A phenylalanine in a loop, set among aspartates, was the most distinctive residue of this site on the target, a DUF2577 domain-containing protein from Bacillaceae. The binder was a nanobody (VHH). All structures and binding effects described here were computed, and none was measured.

Target sequence, possibly one domain of the protein: MSRLEGNGASRFIQLMQQHGHNKDIDIIVGTITAAPPDIKLRLPGDNFDLDKDDVIVADKVAQELAEGDAVIVLIANNEQQYYIIDKAVTY

Starting nanobody: DVQLQESGGGSVQAGGSLTLSCTASGLSVSSYDMGWYRQAPGKERELIATIRKSGKTEYKDSVQGRFIITRDNTGDNTKSTVTLQMNRLKPEDTAVYYCNTGPNIPGGGTWGQGTRVTVSS

The predicted pose of the binder on its target:
Amino acid sequence: MSRLEGNGASRFIQLMQQHGHNKDIDIIVGTITAAPPDIKLRLPGDNFDLDKDDVIVADKVAQELAEGDAVIVLIANNEQQYYIIDKAVTY
Amino acid sequence: DVQLQESGGGSVQAGGSLTLSCTASGLSVSSYDMGWYRQAPGKERELIATIRKSGKTEYKDSVQGRFIITRDNTGDNTKSTVTLQMNRLKPEDTAVYYCNTGPNIPGGGTWGQGTRVTVSS
Repeated sequence: MSRLEGNGASRFIQLMQQHGHNKDIDIIVGTITAAPPDIKLRLPGDNFDLDKDDVIVADKVAQELAEGDAVIVLIANNEQQYYIIDKAVTY
Repeated sequence: DVQLQESGGGSVQAGGSLTLSCTASGLSVSSYDMGWYRQAPGKERELIATIRKSGKTEYKDSVQGRFIITRDNTGDNTKSTVTLQMNRLKPEDTAVYYCNTGPNIPGGGTWGQGTRVTVSS
């Protein structure tokens, strides 16, 4: 239980902890629709393609991406930041 | 706490224009991708326009050239507005229009309550 006793600053800090920013991360598979450097990424659903201004690509895979590749994407929802961390395959 | 309020809906004759507004509290709309969606009776909600953090805009083919999304981030960051100017309206544009802070976010971002647009033939 967060402490509610003490001065007003302590109570305010507890309230921020209870109602503060909650980072939500999603993991999703997307499709490369244009290769780097003018990369485009399609996520599932009713979406427009993301472009180079929207994504950060893990350095390890940046030179390996081609149109049609499936990629693992992390989404920092509250920052609306998209990370391509690796290529994906299904067997 | 982020809240969105749509306004500007109403009834209009085909060929007319309407301007929808989405007022955000608790965020600066220039720091988020923002989108307009619509849901026609009996249909799924569809994304029709976005404005990216960079200012780039995107439109579904069905509204391209007729709808213009803009935002106003001047002044107080707690009073942010995203606008959808709708021109040359058609009966098929009849829908409830929603703004959202998370186009491309699975499960969506924050939704407003929607504003109804009716276009008469």

Numbering ran sequentially along each chain, without an antibody scheme. In the starting model, the binder's Leu47, Thr50 and Glu58 surrounded that phenylalanine, Phe48, while its Lys56 and Lys60 formed salt bridges with target Asp51 and Asp46, respectively. All three binding loops (CDRs) met at target Gln80, and CDR3 also covered target Leu50, Ile75, Asn77 and Tyr82. This nanobody was the first baseline, the best design so far, on which new mutations were made and judged.

Design 1 combined Thr50Tyr in CDR2 with Asn104Leu in CDR3, and predicted affinity decreased. The threonine had rested against target Phe48, and the asparagine against target Leu50 and Tyr82. The variant could not be placed reliably, so crowding by the tyrosine and loss of the polar amide both remained guesses.

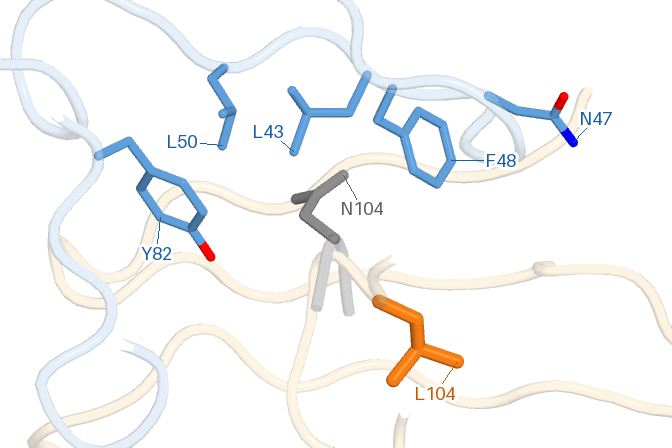
Binder mutation Asn104Leu, with the old side chain gray, the new one orange, and target residues including Phe48, Leu50 and Tyr82 blue. These views use one predicted model apiece and draw its polar contacts as dashes; the discussion ignores those that don't recur across predictions.

Design 2, Asp33Thr in CDR1, lowered predicted affinity. The aspartate had hydrogen bonded through its backbone to target Gln80 while lying near the like charge of target Asp54. Removing that repulsion was evidently not enough. A branched threonine may have suited the loop poorly, but no dependable pose emerged to show it.

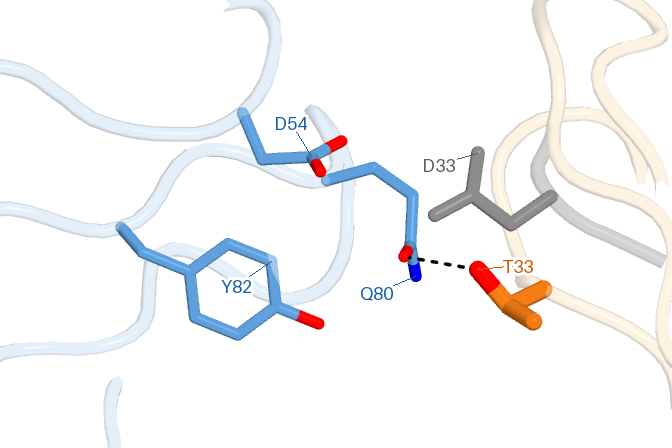
Asp33Thr with target Asp54, Gln80 and Tyr82.

With Thr50Asn, Asn104Arg and Ile105Val, design 3 showed a large decrease in predicted affinity. The original residues had contacted target Phe48, Leu50, Tyr82 and Asn77. A long, charged arginine might have fitted badly beside the leucine and tyrosine, although the binding geometry was uncertain and no mutation was isolated.

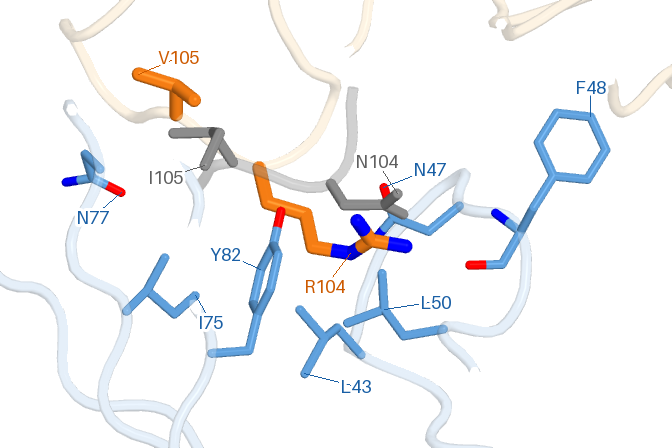
Asn104Arg and Ile105Val laid onto the baseline pose, with target Leu50, Ile75, Asn77 and Tyr82.

Design 4 introduced Thr50Ile, Lys53Asn and Lys56Arg into CDR2. Predicted affinity fell. The changes affected the packing against target Phe48, a hydrogen bond to the backbone of target Gln80 and the salt bridge to target Asp51. Arginine preserved the positive charge, whereas asparagine gave up both charge and reach, but the new contacts could not be established.

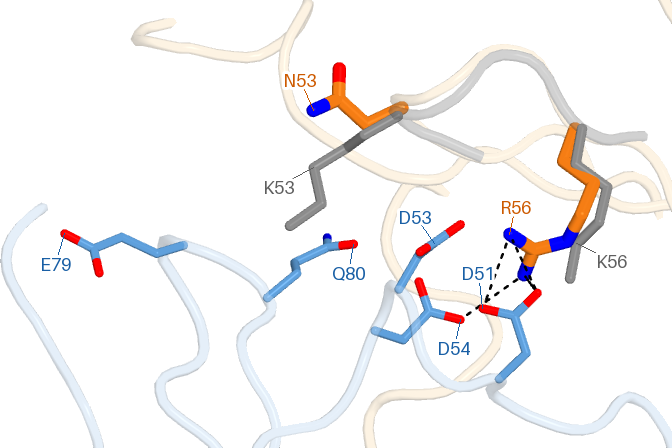
Lys56Arg and Lys53Asn with target Asp51, Asp53, Glu79 and Gln80.

Tyr32Arg, Asp33Tyr and Ile105Pro, in design 5, decreased predicted affinity sharply. Both CDR1 residues had contacted target Gln80, and the isoleucine had lain against target Asn77. Extra bulk at position 33 or a proline constraining CDR3 could have been responsible, but the model was too uncertain to tell. The starting nanobody remained the baseline.

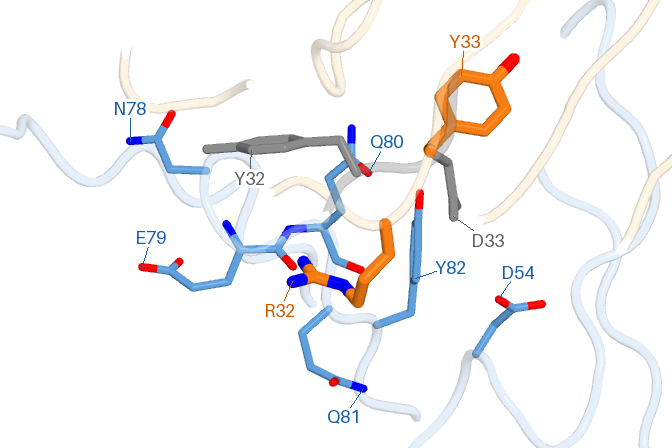
Tyr32Arg and Asp33Tyr laid onto the baseline pose, with target Asp54, Asn78 and Gln80.

Design 6 paired Tyr32Lys with Gly108Tyr, and predicted affinity increased. The lysine retained the packing against target Gln80 and added a hydrogen bond to the backbone of target Asn78, a natural use of a long, flexible side chain ending in an amine. In CDR3, the new tyrosine lay against target Asn77, where glycine had made no lasting contact. Nearby, binder Ile105 replaced Pro106 against target Ile75. Either mutation could have supplied the gain, and both entered the baseline.

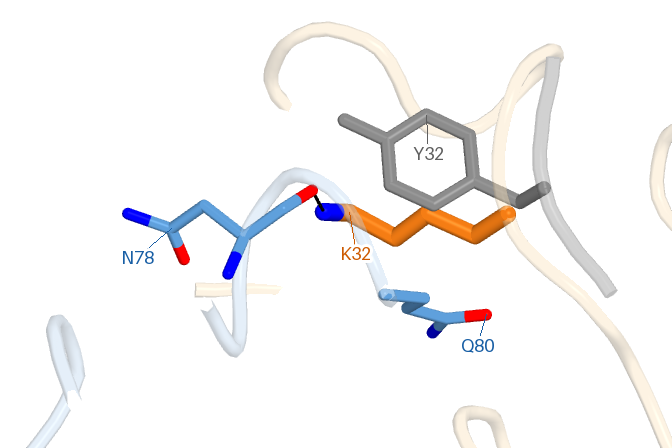
Tyr32Lys with target Asn78 and Gln80.

Design 7 carried Asp33Asn, Ile105Val and Tyr108Leu, which together reduced predicted affinity. The asparagine added packing against target Gln80, and binder Arg52 gained a salt bridge to target Asp51. However, the isoleucine had fitted among target Ile75, Asn77, Gln80 and Tyr82, whereas valine only grazed the surface. Leucine likewise kept little of the tyrosine's contact with target Asn77. Thinner CDR3 packing plausibly outweighed the gains.

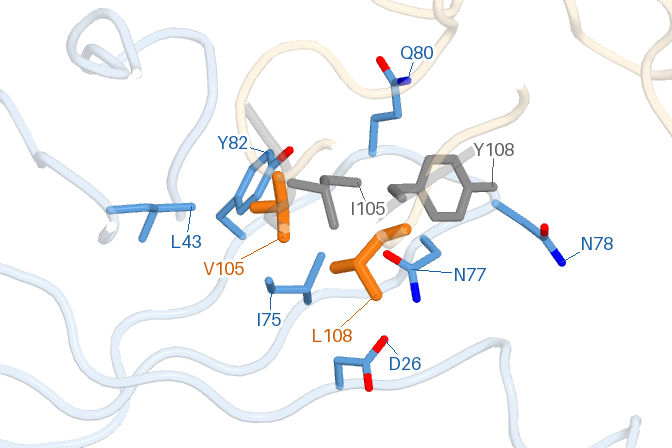
Ile105Val and Tyr108Leu with target Ile75, Asn77, Gln80 and Tyr82.

The single CDR3 mutation Gly102Asn raised predicted affinity in design 8. Glycine had hardly reached target Gln80, and asparagine only brushed it and target Tyr82, so the benefit was probably indirect. Binder Asn104 exchanged its contacts with target Phe48 and Leu50 for hydrogen bonds to target Asn47 and Tyr82. Replacing a flexible glycine may have settled the loop in this arrangement. This became the baseline.

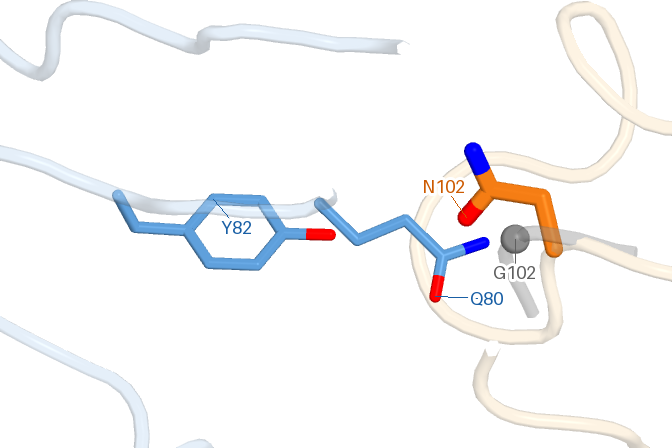
Gly102Asn with target Gln80 and Tyr82.

In design 9, Tyr59Pro in CDR2 and Thr101Asn in CDR3 brought a decrease in predicted affinity. Position 101 kept its backbone hydrogen bond to target Gln80, while proline lost the tyrosine's faint contact with target Phe48. The nanobody shifted, taking its framework Leu47 off target Asp46 and Phe48. New contacts elsewhere, including binder Tyr37 with target Asn47, apparently did not compensate.

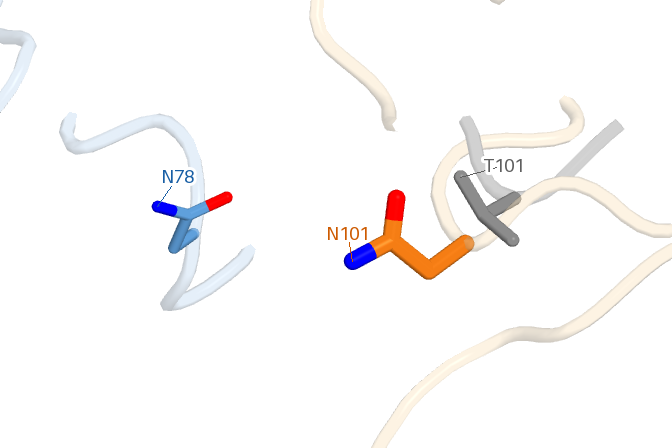
Thr101Asn with target Asn78.

Design 10, Glu58Ser in CDR2, left predicted affinity essentially unchanged. Serine sat against target Phe48 as glutamate had, suggesting that this contact needed neither a long side chain nor a charge. The baseline stayed at design 8.

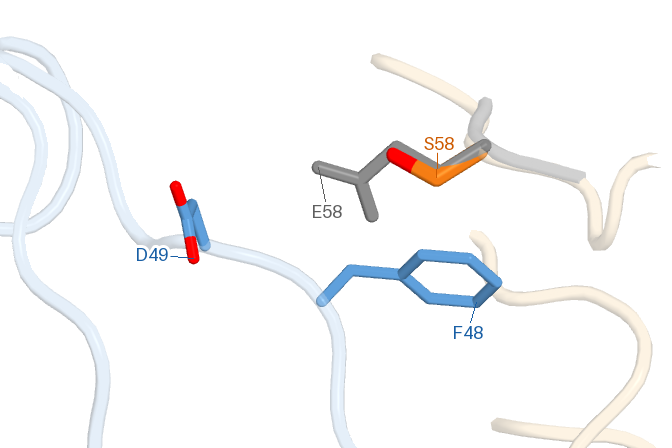
Glu58Ser with target Phe48 and Asp49.

Ser31Thr, Lys32Arg and Lys56Ala made up design 11, whose predicted affinity decreased. In CDR1, threonine lost a marginal contact with target Gln80, while arginine reproduced the lysine's contacts with target Asn78 and Gln80. Alanine removed the salt bridge to target Asp51, along with a possible repulsion from target Lys40. The pose also moved, separating binder Leu47 from target Asp46. The missing salt bridge was a plausible cause, though it was not tested alone.

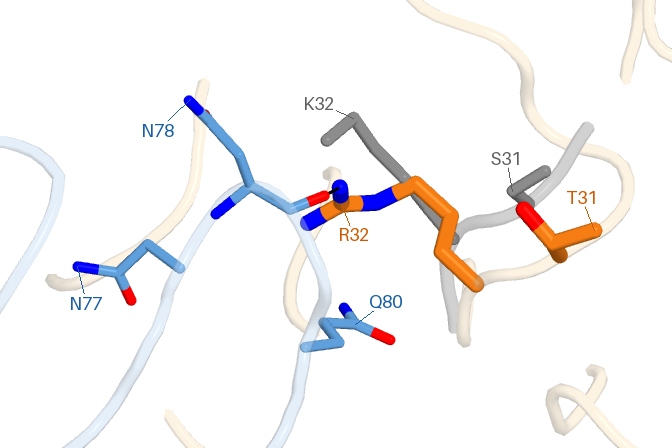
Lys32Arg and Ser31Thr with target Asn77, Asn78 and Gln80.

Design 12 contained Asp33Asn alone, and predicted affinity went down. The neutral amide removed the like-charge pairing with target Asp54 and added packing against target Gln80, with the backbone hydrogen bond intact. Binder Ile105 lost contact with target Leu43, but otherwise the contacts did not explain the decrease.

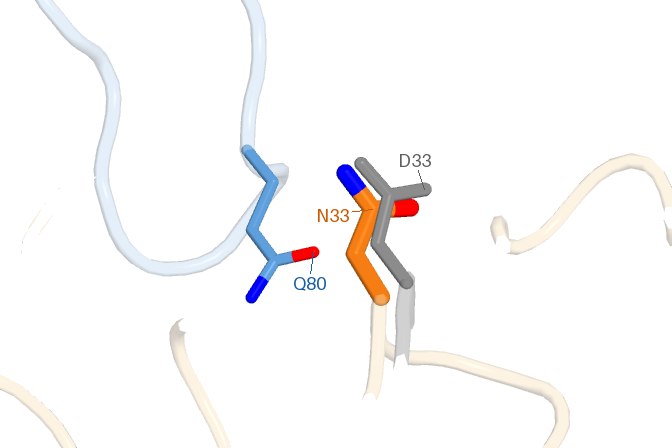
Asp33Asn with target Gln80.

When Asp33Asn came with Glu58Ser and Ile105Val in design 13, predicted affinity increased. Asparagine again lay against target Gln80 and serine against target Phe48, while valine gave up the isoleucine's packing with target Leu43 and made only glancing contacts. Binder Arg52 and Lys56 gained salt bridges to target Asp51 and Asp53, respectively, although binder Tyr108 lost a hydrogen bond to target Asp26.

Removing both acidic side chains may have freed the basic CDR2 residues to engage the target's aspartates. Neither removal had helped alone on the same baseline, however, and the valine's part was never isolated, so the gain belonged to the combination. All three mutations were carried forward.

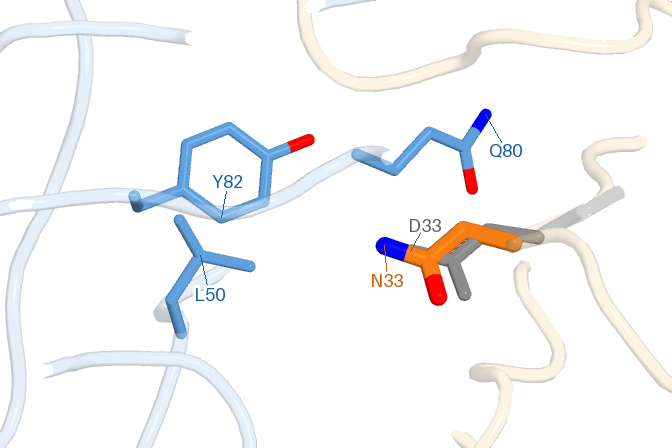
Asp33Asn with target Leu50, Gln80 and Tyr82.

Design 14 placed Ser54Arg in CDR2 and decreased predicted affinity. Like the serine, the arginine only skimmed target Asp53, so its positive charge earned no salt bridge. The contacts gave no clear reason for the loss.

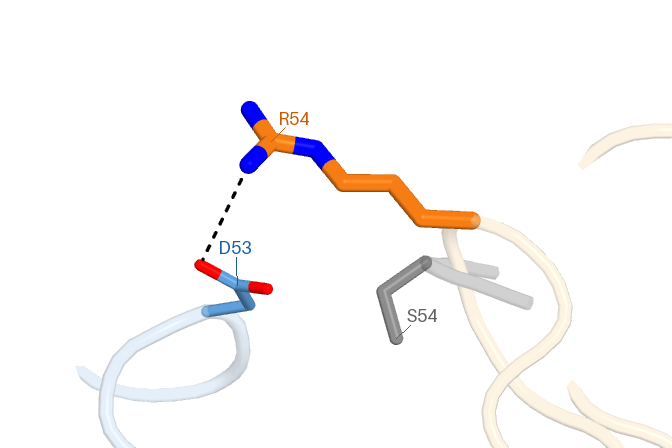
Ser54Arg with target Asp53.

Lys53Thr, in design 15, caused a large drop in predicted affinity. The lysine had stretched along target Gln80 and hydrogen bonded to the backbone of both that residue and target Glu79. The much shorter threonine held no stable contact. Binder Lys32 also lost its hold on target Asn78 and Gln80, suggesting that Lys53 helped position CDR1 as well.

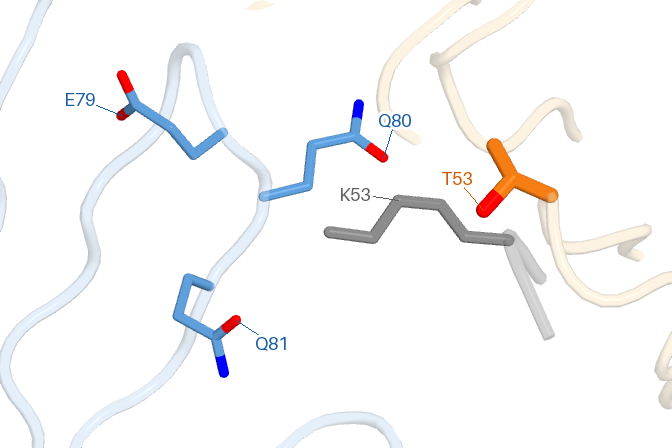
Lys53Thr with target Glu79, Gln80 and Gln81.

Design 16 was Thr101Ala, for which predicted affinity decreased steeply. The backbone hydrogen bond to target Gln80 disappeared, even though alanine has the same backbone groups. Asparagine had preserved that bond in design 9, so a polar or somewhat larger side chain may have been needed to hold this part of CDR3 in place.

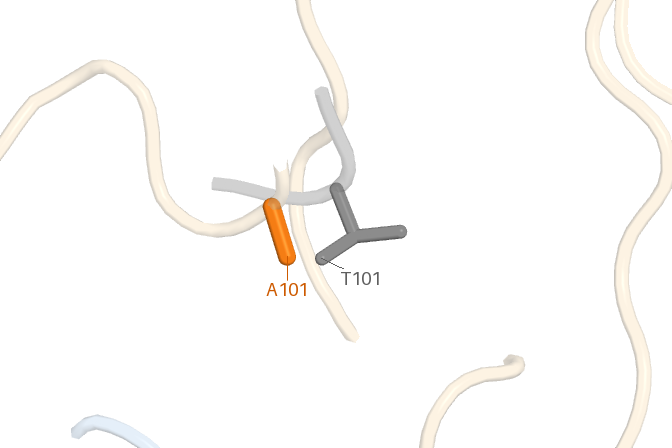
Thr101Ala, with no target residue near enough to be drawn.

Design 17 combined Ser58Ala, Asn104Leu and Tyr108Leu, and predicted affinity was greatly reduced. The serine had touched target Phe48. The asparagine had hydrogen bonded to target Asn47 and Tyr82, and the tyrosine to target Asp24 and Asn78. Nonpolar side chains could not supply such bonds, a likely cost, but there was no trustworthy pose and the individual effects were not separated.

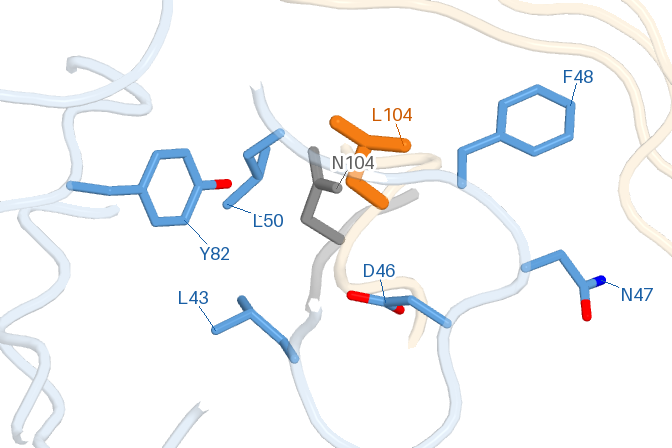
Asn104Leu with target Asn47, Phe48, Leu50 and Tyr82.

Design 13 was the best overall, with a large increase in predicted affinity over the start and a confidently modelled interface. It carried Tyr32Lys, Asp33Asn, Glu58Ser, Gly102Asn, Ile105Val and Gly108Tyr.

Its sequence: DVQLQESGGGSVQAGGSLTLSCTASGLSVSSKNMGWYRQAPGKERELIATIRKSGKTSYKDSVQGRFIITRDNTGDNTKSTVTLQMNRLKPEDTAVYYCNTNPNVPGYGTWGQGTRVTVSS

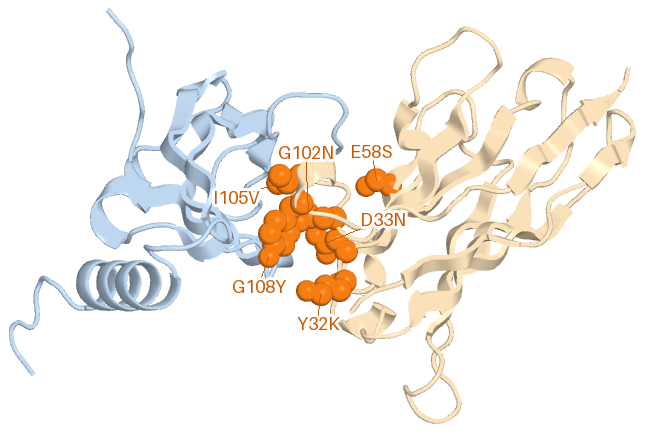
The whole final complex, with the target pale blue, the binder pale orange and the side chains that differ from the start as orange spheres.

The predictions favored a binder that met the target's Asn77 to Gln80 stretch with both packing and hydrogen bonds. Single mutations gave the clearest support to the binder's long Lys53, its Thr101, and asparagine over glycine at 102. Lys32 and the aromatic, hydrogen-bonding Tyr108 were favored as a pair. Facing the target's aspartates, the best model used the positive charges of binder Arg52, Lys56 and Lys60, with neutral Asn33 and Ser58 helping only in a combination that included Val105. Target Phe48 was cradled by the binder's hydrophobic Leu47 and small Thr50 and Ser58, while polar binder Asn104 bridged target Asn47 and Tyr82.

The predictions disfavored shortening binder Lys53 or Thr101, neutralizing Asp33 on its own, and adding arginine at 54, where it found no firm partner. Every design that introduced proline, put leucine at 108, or replaced binder Thr50, Lys56 or Asn104 also lost predicted affinity, although those mutations always came with others and the case against each was less certain.